Designing a helical minibinder against a rubrerythrin domain

The target was a rubrerythrin diiron-binding domain-containing protein from Bacillaceae: MYYYYSRNQQQAVDELIKQMKGAIDGEYSAVKCYEKLARMAPNDQERERILEIRNDEIKHFTELVKLYSGIFGRDPKPELIEECPDEYELGLEAAIIDEQNTVDKYLTIADHAANTAVKQFFTRAAKDEQNHAVWFLYLWIKNK

The starting design was a 64-residue minibinder: RSLDEELAESLFQAFKEIFRRSFLATGDDDDLDLIIRTARYFLDDDDYDRFRRFARRFRRRYRR

A model of the two together, with the target as the first chain:
């Protein structure tokens, strides 16, 4: 009985660590990628839109570090998990796909989260990521 | 001048704005300290030192 109880608790903690670390790495990588993407934008209007999205990712990253550190007692070590395309239209397409995938991932984390702050963060962040995907799609269409 | 230098400056300015907005919204010292720690993940040594000086002067000028 104690082994099953401890094992189930450890599995839940391990899964949460993995999910939050994955989100932290994703946000960290997005900040880097969207800065690069913004510099490739053909005009100020598109650049400013991309930088506003980048700023949302910095806010997501900051809140994730707060939650992670508060729950696990240590700051995370973020890792770059992807290389950003060197061409604007390819970068927009990759951003659309990454943002869409992140919506589903964040909603899944929110659905299973027992911690109220974690659930609230991932629910709100998923909405932000969906909004970002729409903006990136709009920009992609403008550049076809 | 270089793309990397332009990105670094843009990111530095973003952290100043994030810090300023957090201060004006709540002024919570723990939240402000978190932003300073977070900036370490993105800013090189020189820009991080600049950001820390900005944050210290901003807090001292307006409340701390």
């Amino acid at each position: 009985m104690y082994y099953y109880y401890s094992r189930n608790q450890q599995q839940a903690v391990d899964e949460l660590i993995k999910q939050m670390k994955g989100a932290i790495d994703g946000e960290y990588s997005a900040v880097k990628c969207y800065e690069k993407l913004a510099r490739m934008a053909p005009n100020d209007q598109e650049r400013e839109r991309i930088l506003e999205i980048r700023n949302d990712e910095i806010k997501h990253f900051t809140e994730l570090v707060k939650l992670y550190s508060g729950i696990f007692g240590r700051d995370p070590k973020p890792e770059l998990i992807e290389e950003c395309p060197d061409e604007y239209e390819l970068g927009l397409e990759a951003a659309i796909i990454d943002e869409q995938n992140t919506v589903d991932k964040y909603l899944t984390i929110a659905d299973h989260a027992a911690n109220t702050a974690v659930k609230q963060f991932f629910t709100r962040a998923a909405k932000d990521e969906q909004n970002h995907a729409v903006w990136f799609l709009y920009l992609w269409i403008k550049n076809k | 001048r270089s793309l990397d230098e332009e990105l670094a400056e843009s990111l530095f300015q973003a952290f100043k704005e994030i810090f300023r907005r957090s201060f004006l919204a709540t002024g919570d010292d723990d939240d402000l300290d978190l932003i300073i720690r977070t900036a370490r993940y993105f800013l090189d040594d020189d820009d991080y030192d600049r950001f820390r000086r900005f944050a210290r002067r901003f807090r001292r000028r307006y409340r701390r």

The site was mostly helical. It included a hydrophobic patch formed by target Tyr28, Val31, Ile58, Phe61 and Val65, polar residues such as Arg39, Arg54, Asn55 and Lys66, and a loop from Asp75 to Pro78. The binder met it with two helices. All structures and binding effects described here were computed, and none was measured. Each step mutated the best binder so far, called the parent.

The first step made Ala14Asn and Leu34Ile. Ala14 had grazed target Asn55, and Leu34 had lain against target Thr62, Val65 and Lys66. The prediction placed the pair above the starting design, and it became the parent. Asn14 hydrogen-bonded to target Asn55, while Ile34 kept only Lys66. An amide meeting another amide was a plausible source of the gain, though neither mutation was tried alone.

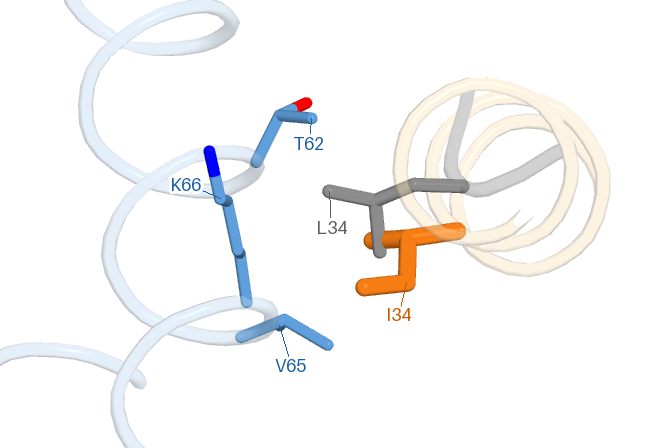
Leu34Ile beside target Thr62, Val65 and Lys66, with the old side chain gray, the new one orange and target residues blue. Each close-up shows one of several predicted models, with close polar atoms joined by dashes; some don't hold up in repeat predictions, and the text doesn't count them.

Next came Leu11Val and Tyr41Leu. Leu11 had touched target Arg54; Tyr41 had rested on target Phe61 and Pro78, with a backbone hydrogen bond to Lys32. The predicted consequence was much weaker binding. Val11 shifted to target Ile58, and Leu41 retained only Phe61. Leucine probably could not span helix and loop as the tyrosine had.

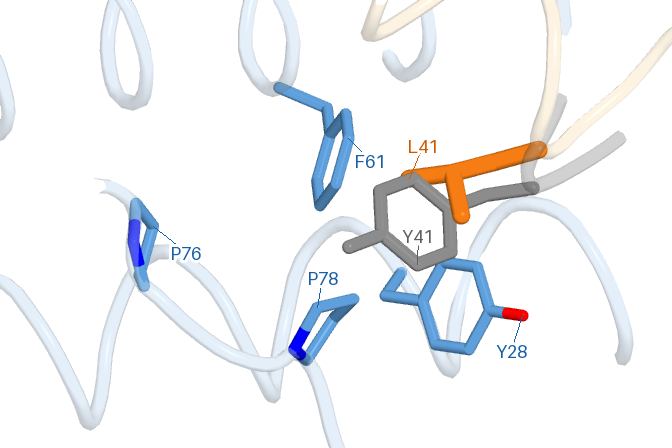
Tyr41Leu with target Tyr28, Phe61, Pro76 and Pro78.

Step three combined Leu7Ala, Phe15Leu and Ile35Leu. Leu7 had contacted target Arg39 and Leu51, Phe15 had covered target Ile58, and Ile35 had brushed target Thr62. Owing to these mutations, the modelled complex weakened greatly. Leu35 settled on target Thr62, but Ala7 and Leu15 hardly reached the surface, suggesting lost hydrophobic packing along the first helix.

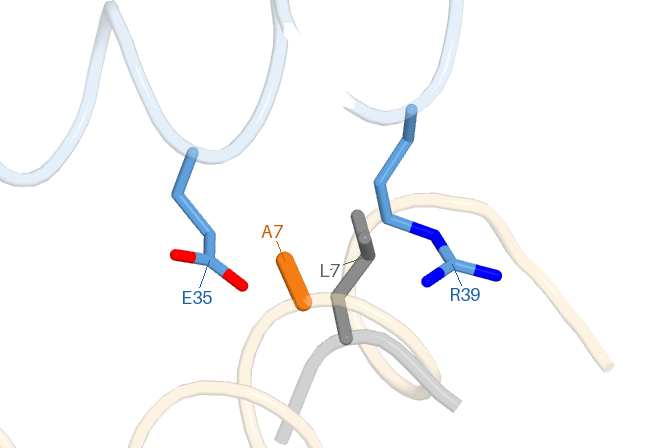
Leu7Ala near target Glu35 and Arg39, with the old binder laid onto the new pose.

Leu7Val, Ile34Glu and Tyr41Ile followed, replacing residues that had touched target Arg39 and Leu51, Lys66, and Phe61 and Pro78, respectively. The calculation put this variant far below the parent. Val7 missed target Leu51, Ile41 traded Pro78 for Tyr28, and Glu34 lay against Thr62 and Lys66 without forming a salt bridge. The two lost hydrophobic contacts may have been costly.

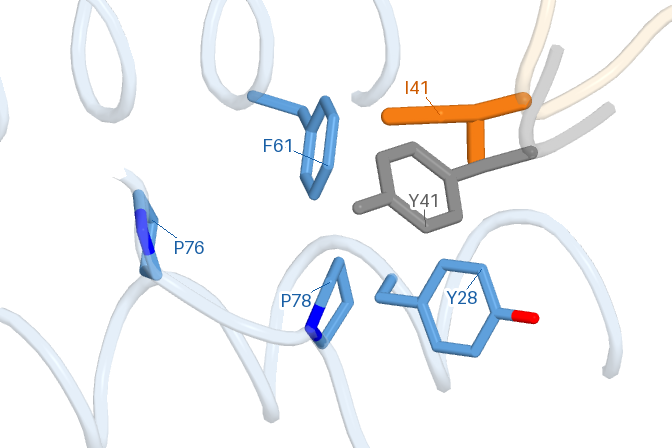
Tyr41Ile with target Tyr28, Phe61, Pro76 and Pro78.

Step five made Glu6Ile, Leu7Ile and Leu11Val. Glu6 had no lasting partner, Leu7 had lain on target Arg39 and Leu51, and Leu11 on Arg54. The expected consequence was stronger binding, and all three were carried into a new parent. Ile7 added target Glu35 and a backbone hydrogen bond with Arg54, Val11 moved onto Ile58, and Ile6 stayed free. Binder Ser10 and Asn14 now bonded to target Asn55 and its backbone, respectively, although binder Asp31 lost its salt bridge to target Lys66. The first helix may have seated better. Valine's presence here also pointed to Tyr41Leu as the liability in step two.

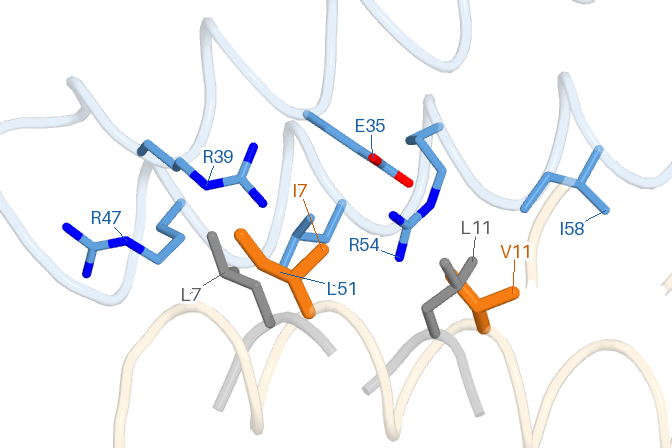
Leu7Ile and Leu11Val among target Glu35, Arg39, Arg47, Leu51, Arg54 and Ile58.

The sixth step made Ser2Thr, Asp31Glu and Ile36Val. Of the old residues, only Asp31 had steadily touched the target, at Lys66. With these mutations, predicted binding stayed about as before, and the parent was retained. Glu31 kept the same contact and charge, and the other two remained off the interface, which likely explained the tie.

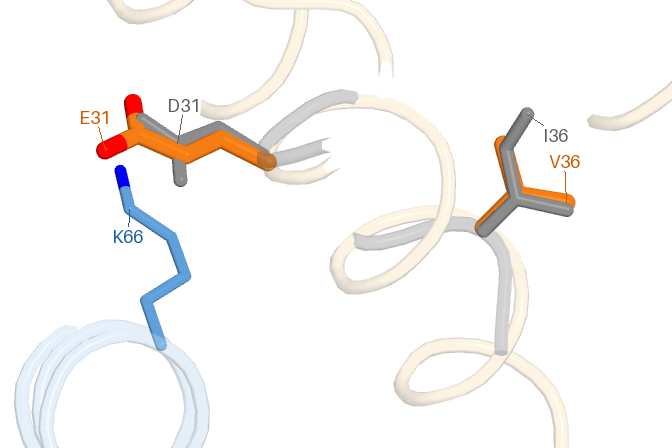
Asp31Glu and Ile36Val, with target Lys66.

Phe15Thr, Tyr41Phe and Phe42Met then altered three aromatics, which had covered target Ile58, Phe61 and Pro78, and Tyr28, Val31 and Phe61, respectively. The variant was predicted to fall far below the parent. Phe41 and Met42 kept those partners and added others, whereas Thr15 lost its hold on the target. Uncovering target Ile58 was one plausible cause, though methionine might also have been a poor substitute for a rigid ring.

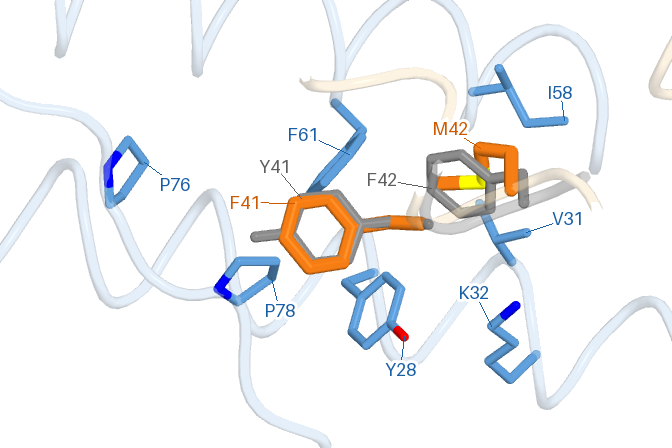
Tyr41Phe and Phe42Met with target Tyr28, Val31, Lys32, Ile58, Phe61 and Pro78.

Step eight made Leu3Lys and Ile35Thr. Leu3 had leaned on target Arg47, and Ile35 had skimmed Thr62 and Lys66. The computed consequence was essentially preserved binding, so the parent stayed. Lys3 hydrogen-bonded to the backbone of target Arg39 but brought a positive charge near Arg47, and Thr35 rested on Thr62. The new bond and the repulsion may have cancelled.

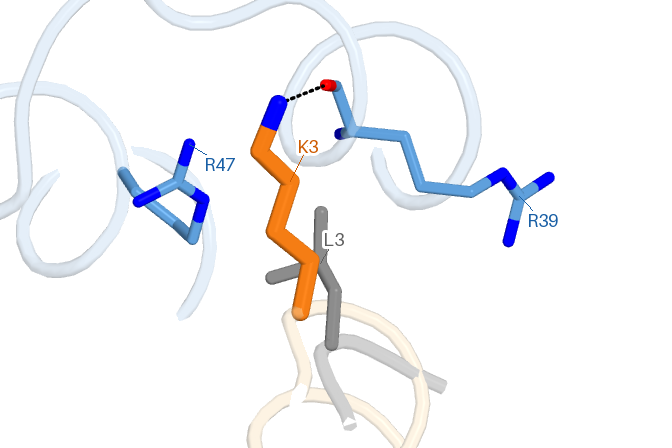
Leu3Lys beside target Arg39 and Arg47.

Next were Ile35Val, Thr38Asp and Tyr41Gln. Ile35 had made only glancing contacts, Thr38 had sat on target Phe61 and Thr62, and Tyr41 on Phe61 and Pro78. Owing to this set, the predicted complex weakened sharply. Val35 lost contact, Gln41 kept only target Pro78, and Asp38 lay against Phe61, Thr62 and Val65. A carboxylate sheds water at a high price, which this largely nonpolar patch probably could not repay.

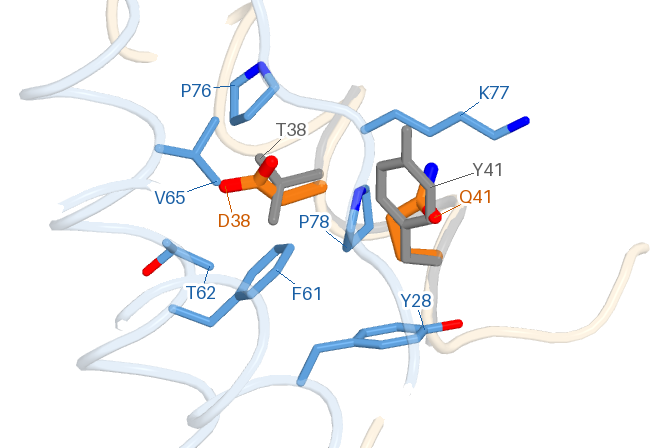
Tyr41Gln and Thr38Asp with target Tyr28, Phe61, Thr62, Val65 and Pro78.

Step ten made Ile18Ala and Asp31Gly, where the old side chains had touched target Lys59 and Lys66, respectively. The prediction ranked the pair below the parent. Ala18 no longer reached the target, Gly31 scarcely did, and binder Asn14 lost its bond to the target Asn55 backbone. Reduced packing was a likely cause, and glycine also tends to destabilize helices.

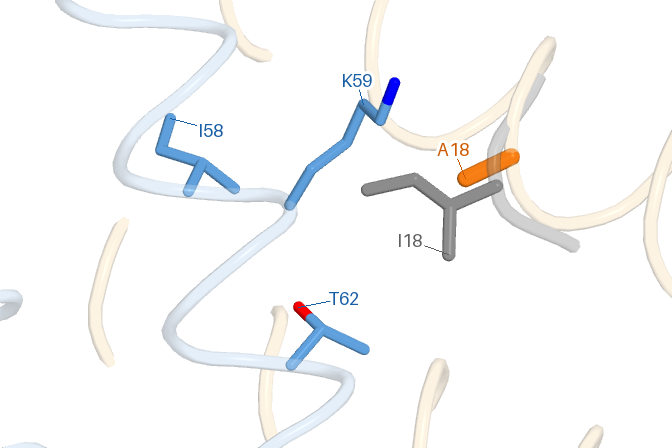
Ile18Ala near target Ile58, Lys59 and Thr62.

Ile7Trp and Asn14Leu came next. Ile7 had fitted among target Glu35, Arg39, Leu51 and Arg54, and Asn14 had bonded to the Asn55 backbone. The modelled consequence was a steep loss of binding. Trp7 reached target Ala38 and Arg47 but gave up Glu35 and Arg54. Leu14 touched target Asn55, Ile58 and Lys59 without a hydrogen bond, and binder Ser10 lost its bonds too. Added bulk seemed to have disrupted the polar network.

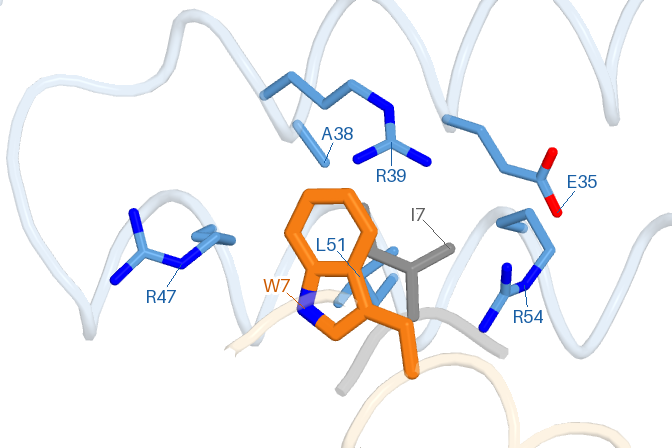
Ile7Trp among target Glu35, Ala38, Arg39, Arg47, Leu51 and Arg54.

Step twelve combined Ile18Val, Tyr41Gln and Phe42Trp. Ile18 had touched target Lys59, while Tyr41 and Phe42 had shared Phe61 and reached Pro78 and Val31, respectively. With these mutations, the complex was predicted to weaken severely. No reliable binding pose emerged, so new contacts could not explain the result. Losing one ring while enlarging its neighbor may have spoiled the fit.

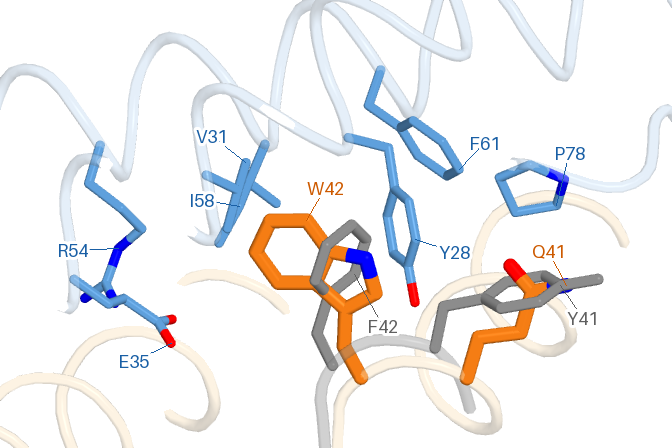
Phe42Trp and Tyr41Gln near target Tyr28, Val31, Phe61 and Pro78, with the variant laid onto the parent's pose.

Leu3Trp and Ile7Phe followed. Leu3 had contacted target Arg47, and Ile7 had contacted Glu35, Arg39, Leu51 and Arg54. The calculation placed the variant well below the parent. Trp3 stayed on target Arg47, while Phe7, like Trp7, exchanged Glu35 and Arg54 for Ala38 and Arg47. Position 7 appeared ill suited to a ring, although Trp3 could have contributed.

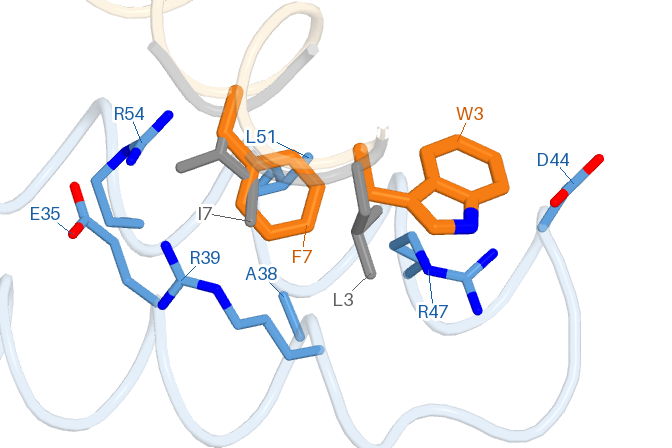
Ile7Phe and Leu3Trp with target Glu35, Ala38, Arg39, Arg47, Leu51 and Arg54.

Step fourteen made Asp31Ala, Tyr41Asn and Phe42Tyr. Asp31 had touched target Lys66, and the two rings had covered target Tyr28, Val31, Phe61 and Pro78. The predicted consequence was greatly weakened binding. Again the binder could not be placed with confidence. One possible reason was that a small amide and an extra hydroxyl made this face too polar.

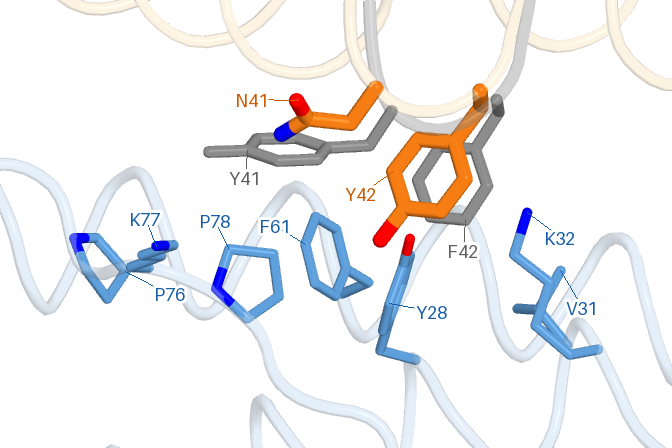
Phe42Tyr and Tyr41Asn near target Tyr28, Val31, Phe61 and Pro78, with the variant laid onto the parent's pose.

Leu3Trp was then paired with Ile35Leu, replacing a contact with target Arg47 and light ones with Thr62 and Lys66. Owing to the pair, expected binding dropped steeply. Trp3 kept target Arg47 and Leu35 rested on Thr62, while binder Tyr41 slipped off target Phe61. That slip might have mattered, but the contacts did not clearly explain so large a loss.

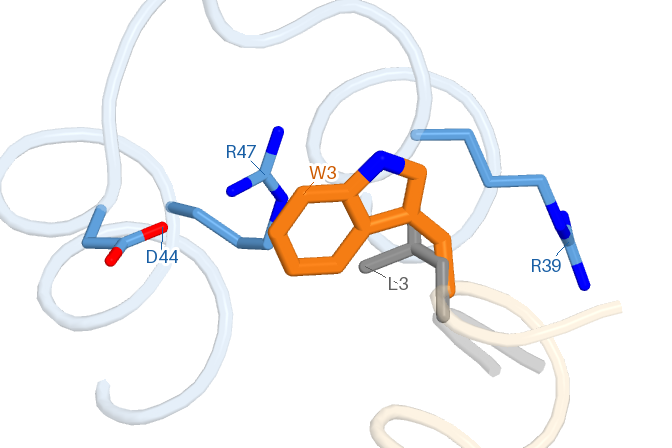
Leu3Trp near target Arg39, Asp44 and Arg47.

Step sixteen made Asp4Glu, Asn14Ala and Ile34Ala. Asp4 had formed a salt bridge with target Arg39, Asn14 had bonded to the Asn55 backbone, and Ile34 had lain on Val65 and Lys66. The variant came out below the parent in predicted binding. Glu4 preserved the bridge, so the likelier causes were Ala14, which lost the hydrogen bond, and Ala34, which lost contact.

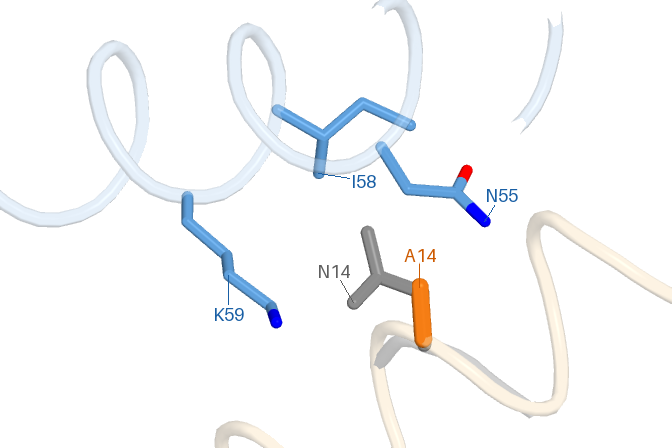
Asn14Ala near target Asn55, Ile58 and Lys59.

Asn14Ala next accompanied Thr38Glu and Phe42Met. Asn14 had engaged target Asn55, Thr38 had met Phe61 and Thr62, and Phe42 had covered Tyr28, Val31 and Phe61. The computed consequence was much weaker binding. Met42 kept those partners and added target Ile58, Ala14 made only faint contacts, and Glu38 lay on Phe61 and Val65. Binder Tyr41 also left target Phe61. As in step nine, an acid against hydrophobic residues was suspect.

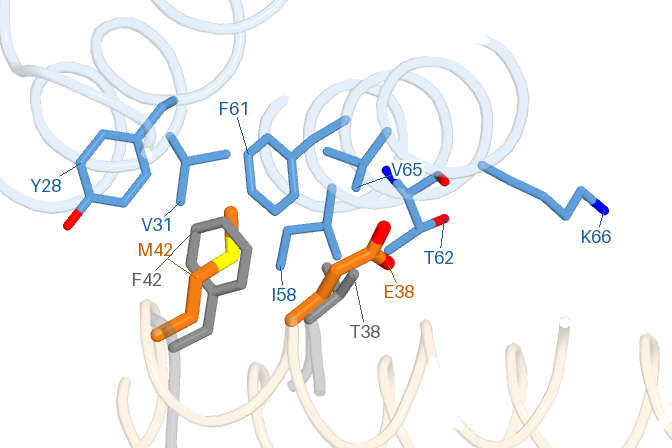
Phe42Met and Thr38Glu with target Tyr28, Val31, Ile58, Phe61, Thr62 and Val65.

Step eighteen combined Leu3Tyr, Asn14His and Arg37Leu. Leu3 had touched target Arg47, Asn14 had bonded to the Asn55 backbone, and Arg37 had paired with Asp75. With these mutations, the modelled complex weakened considerably. Tyr3 and His14 kept the old contacts, but Leu37 could only lean on target Asp75, and binder Ser10, Val11 and Ile18 each lost an interaction. The missing salt bridge and crowding along the first helix were both plausible causes.

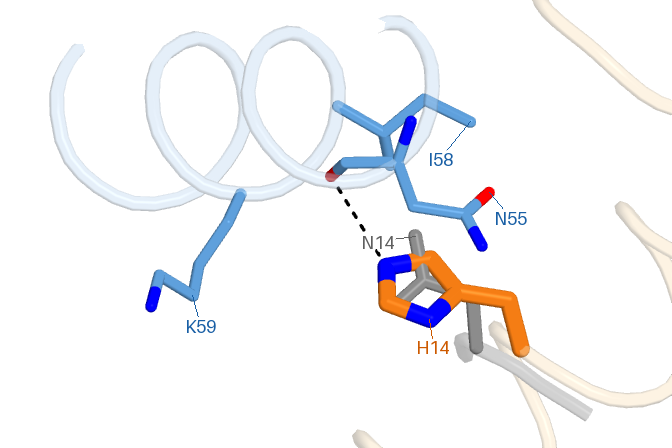
Asn14His near target Asn55, Ile58 and Lys59.

The best design came from step five and carried Glu6Ile, Leu7Ile, Leu11Val, Ala14Asn and Leu34Ile. It was predicted to bind far better than the start, with a confidently modelled interface.

Its sequence was: RSLDEIIAESVFQNFKEIFRRSFLATGDDDDLDIIIRTARYFLDDDDYDRFRRFARRFRRRYRR

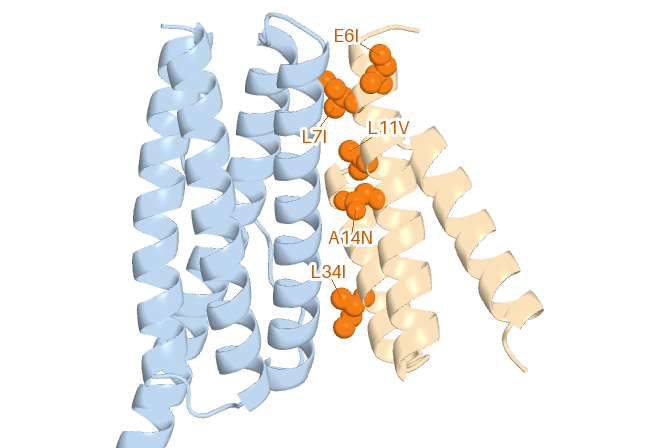
The final complex, with the target pale blue, the binder pale orange and the side chains that differ from the start as orange spheres.

The predictions favored binder Tyr41 and Phe42 over the target patch of Tyr28, Val31, Phe61 and Pro78, with a small, uncharged Thr38 beside them. Every variant altering these three fared far worse, though always alongside other mutations. They also favored a medium aliphatic side chain at binder position 7, long enough to reach target Leu51, and hydrophobic packing from Val11 and Phe15 on target Ile58, Ile18 on Lys59, and Ile34 on Val65 and Lys66.

The preferred polar contacts were hydrogen bonds from binder Ser10 and Asn14 to target Asn55, with Ser10 also engaging Arg54, and salt bridges from binder Asp4 and Arg37 to target Arg39 and Asp75. Binder positions 2, 31 and 36 tolerated conservative changes. On these predictions, the things to avoid were rings at binder positions 3 and 7, acids at 38, bulky residues at 14, and smaller side chains at 15, 18, 34 and 41.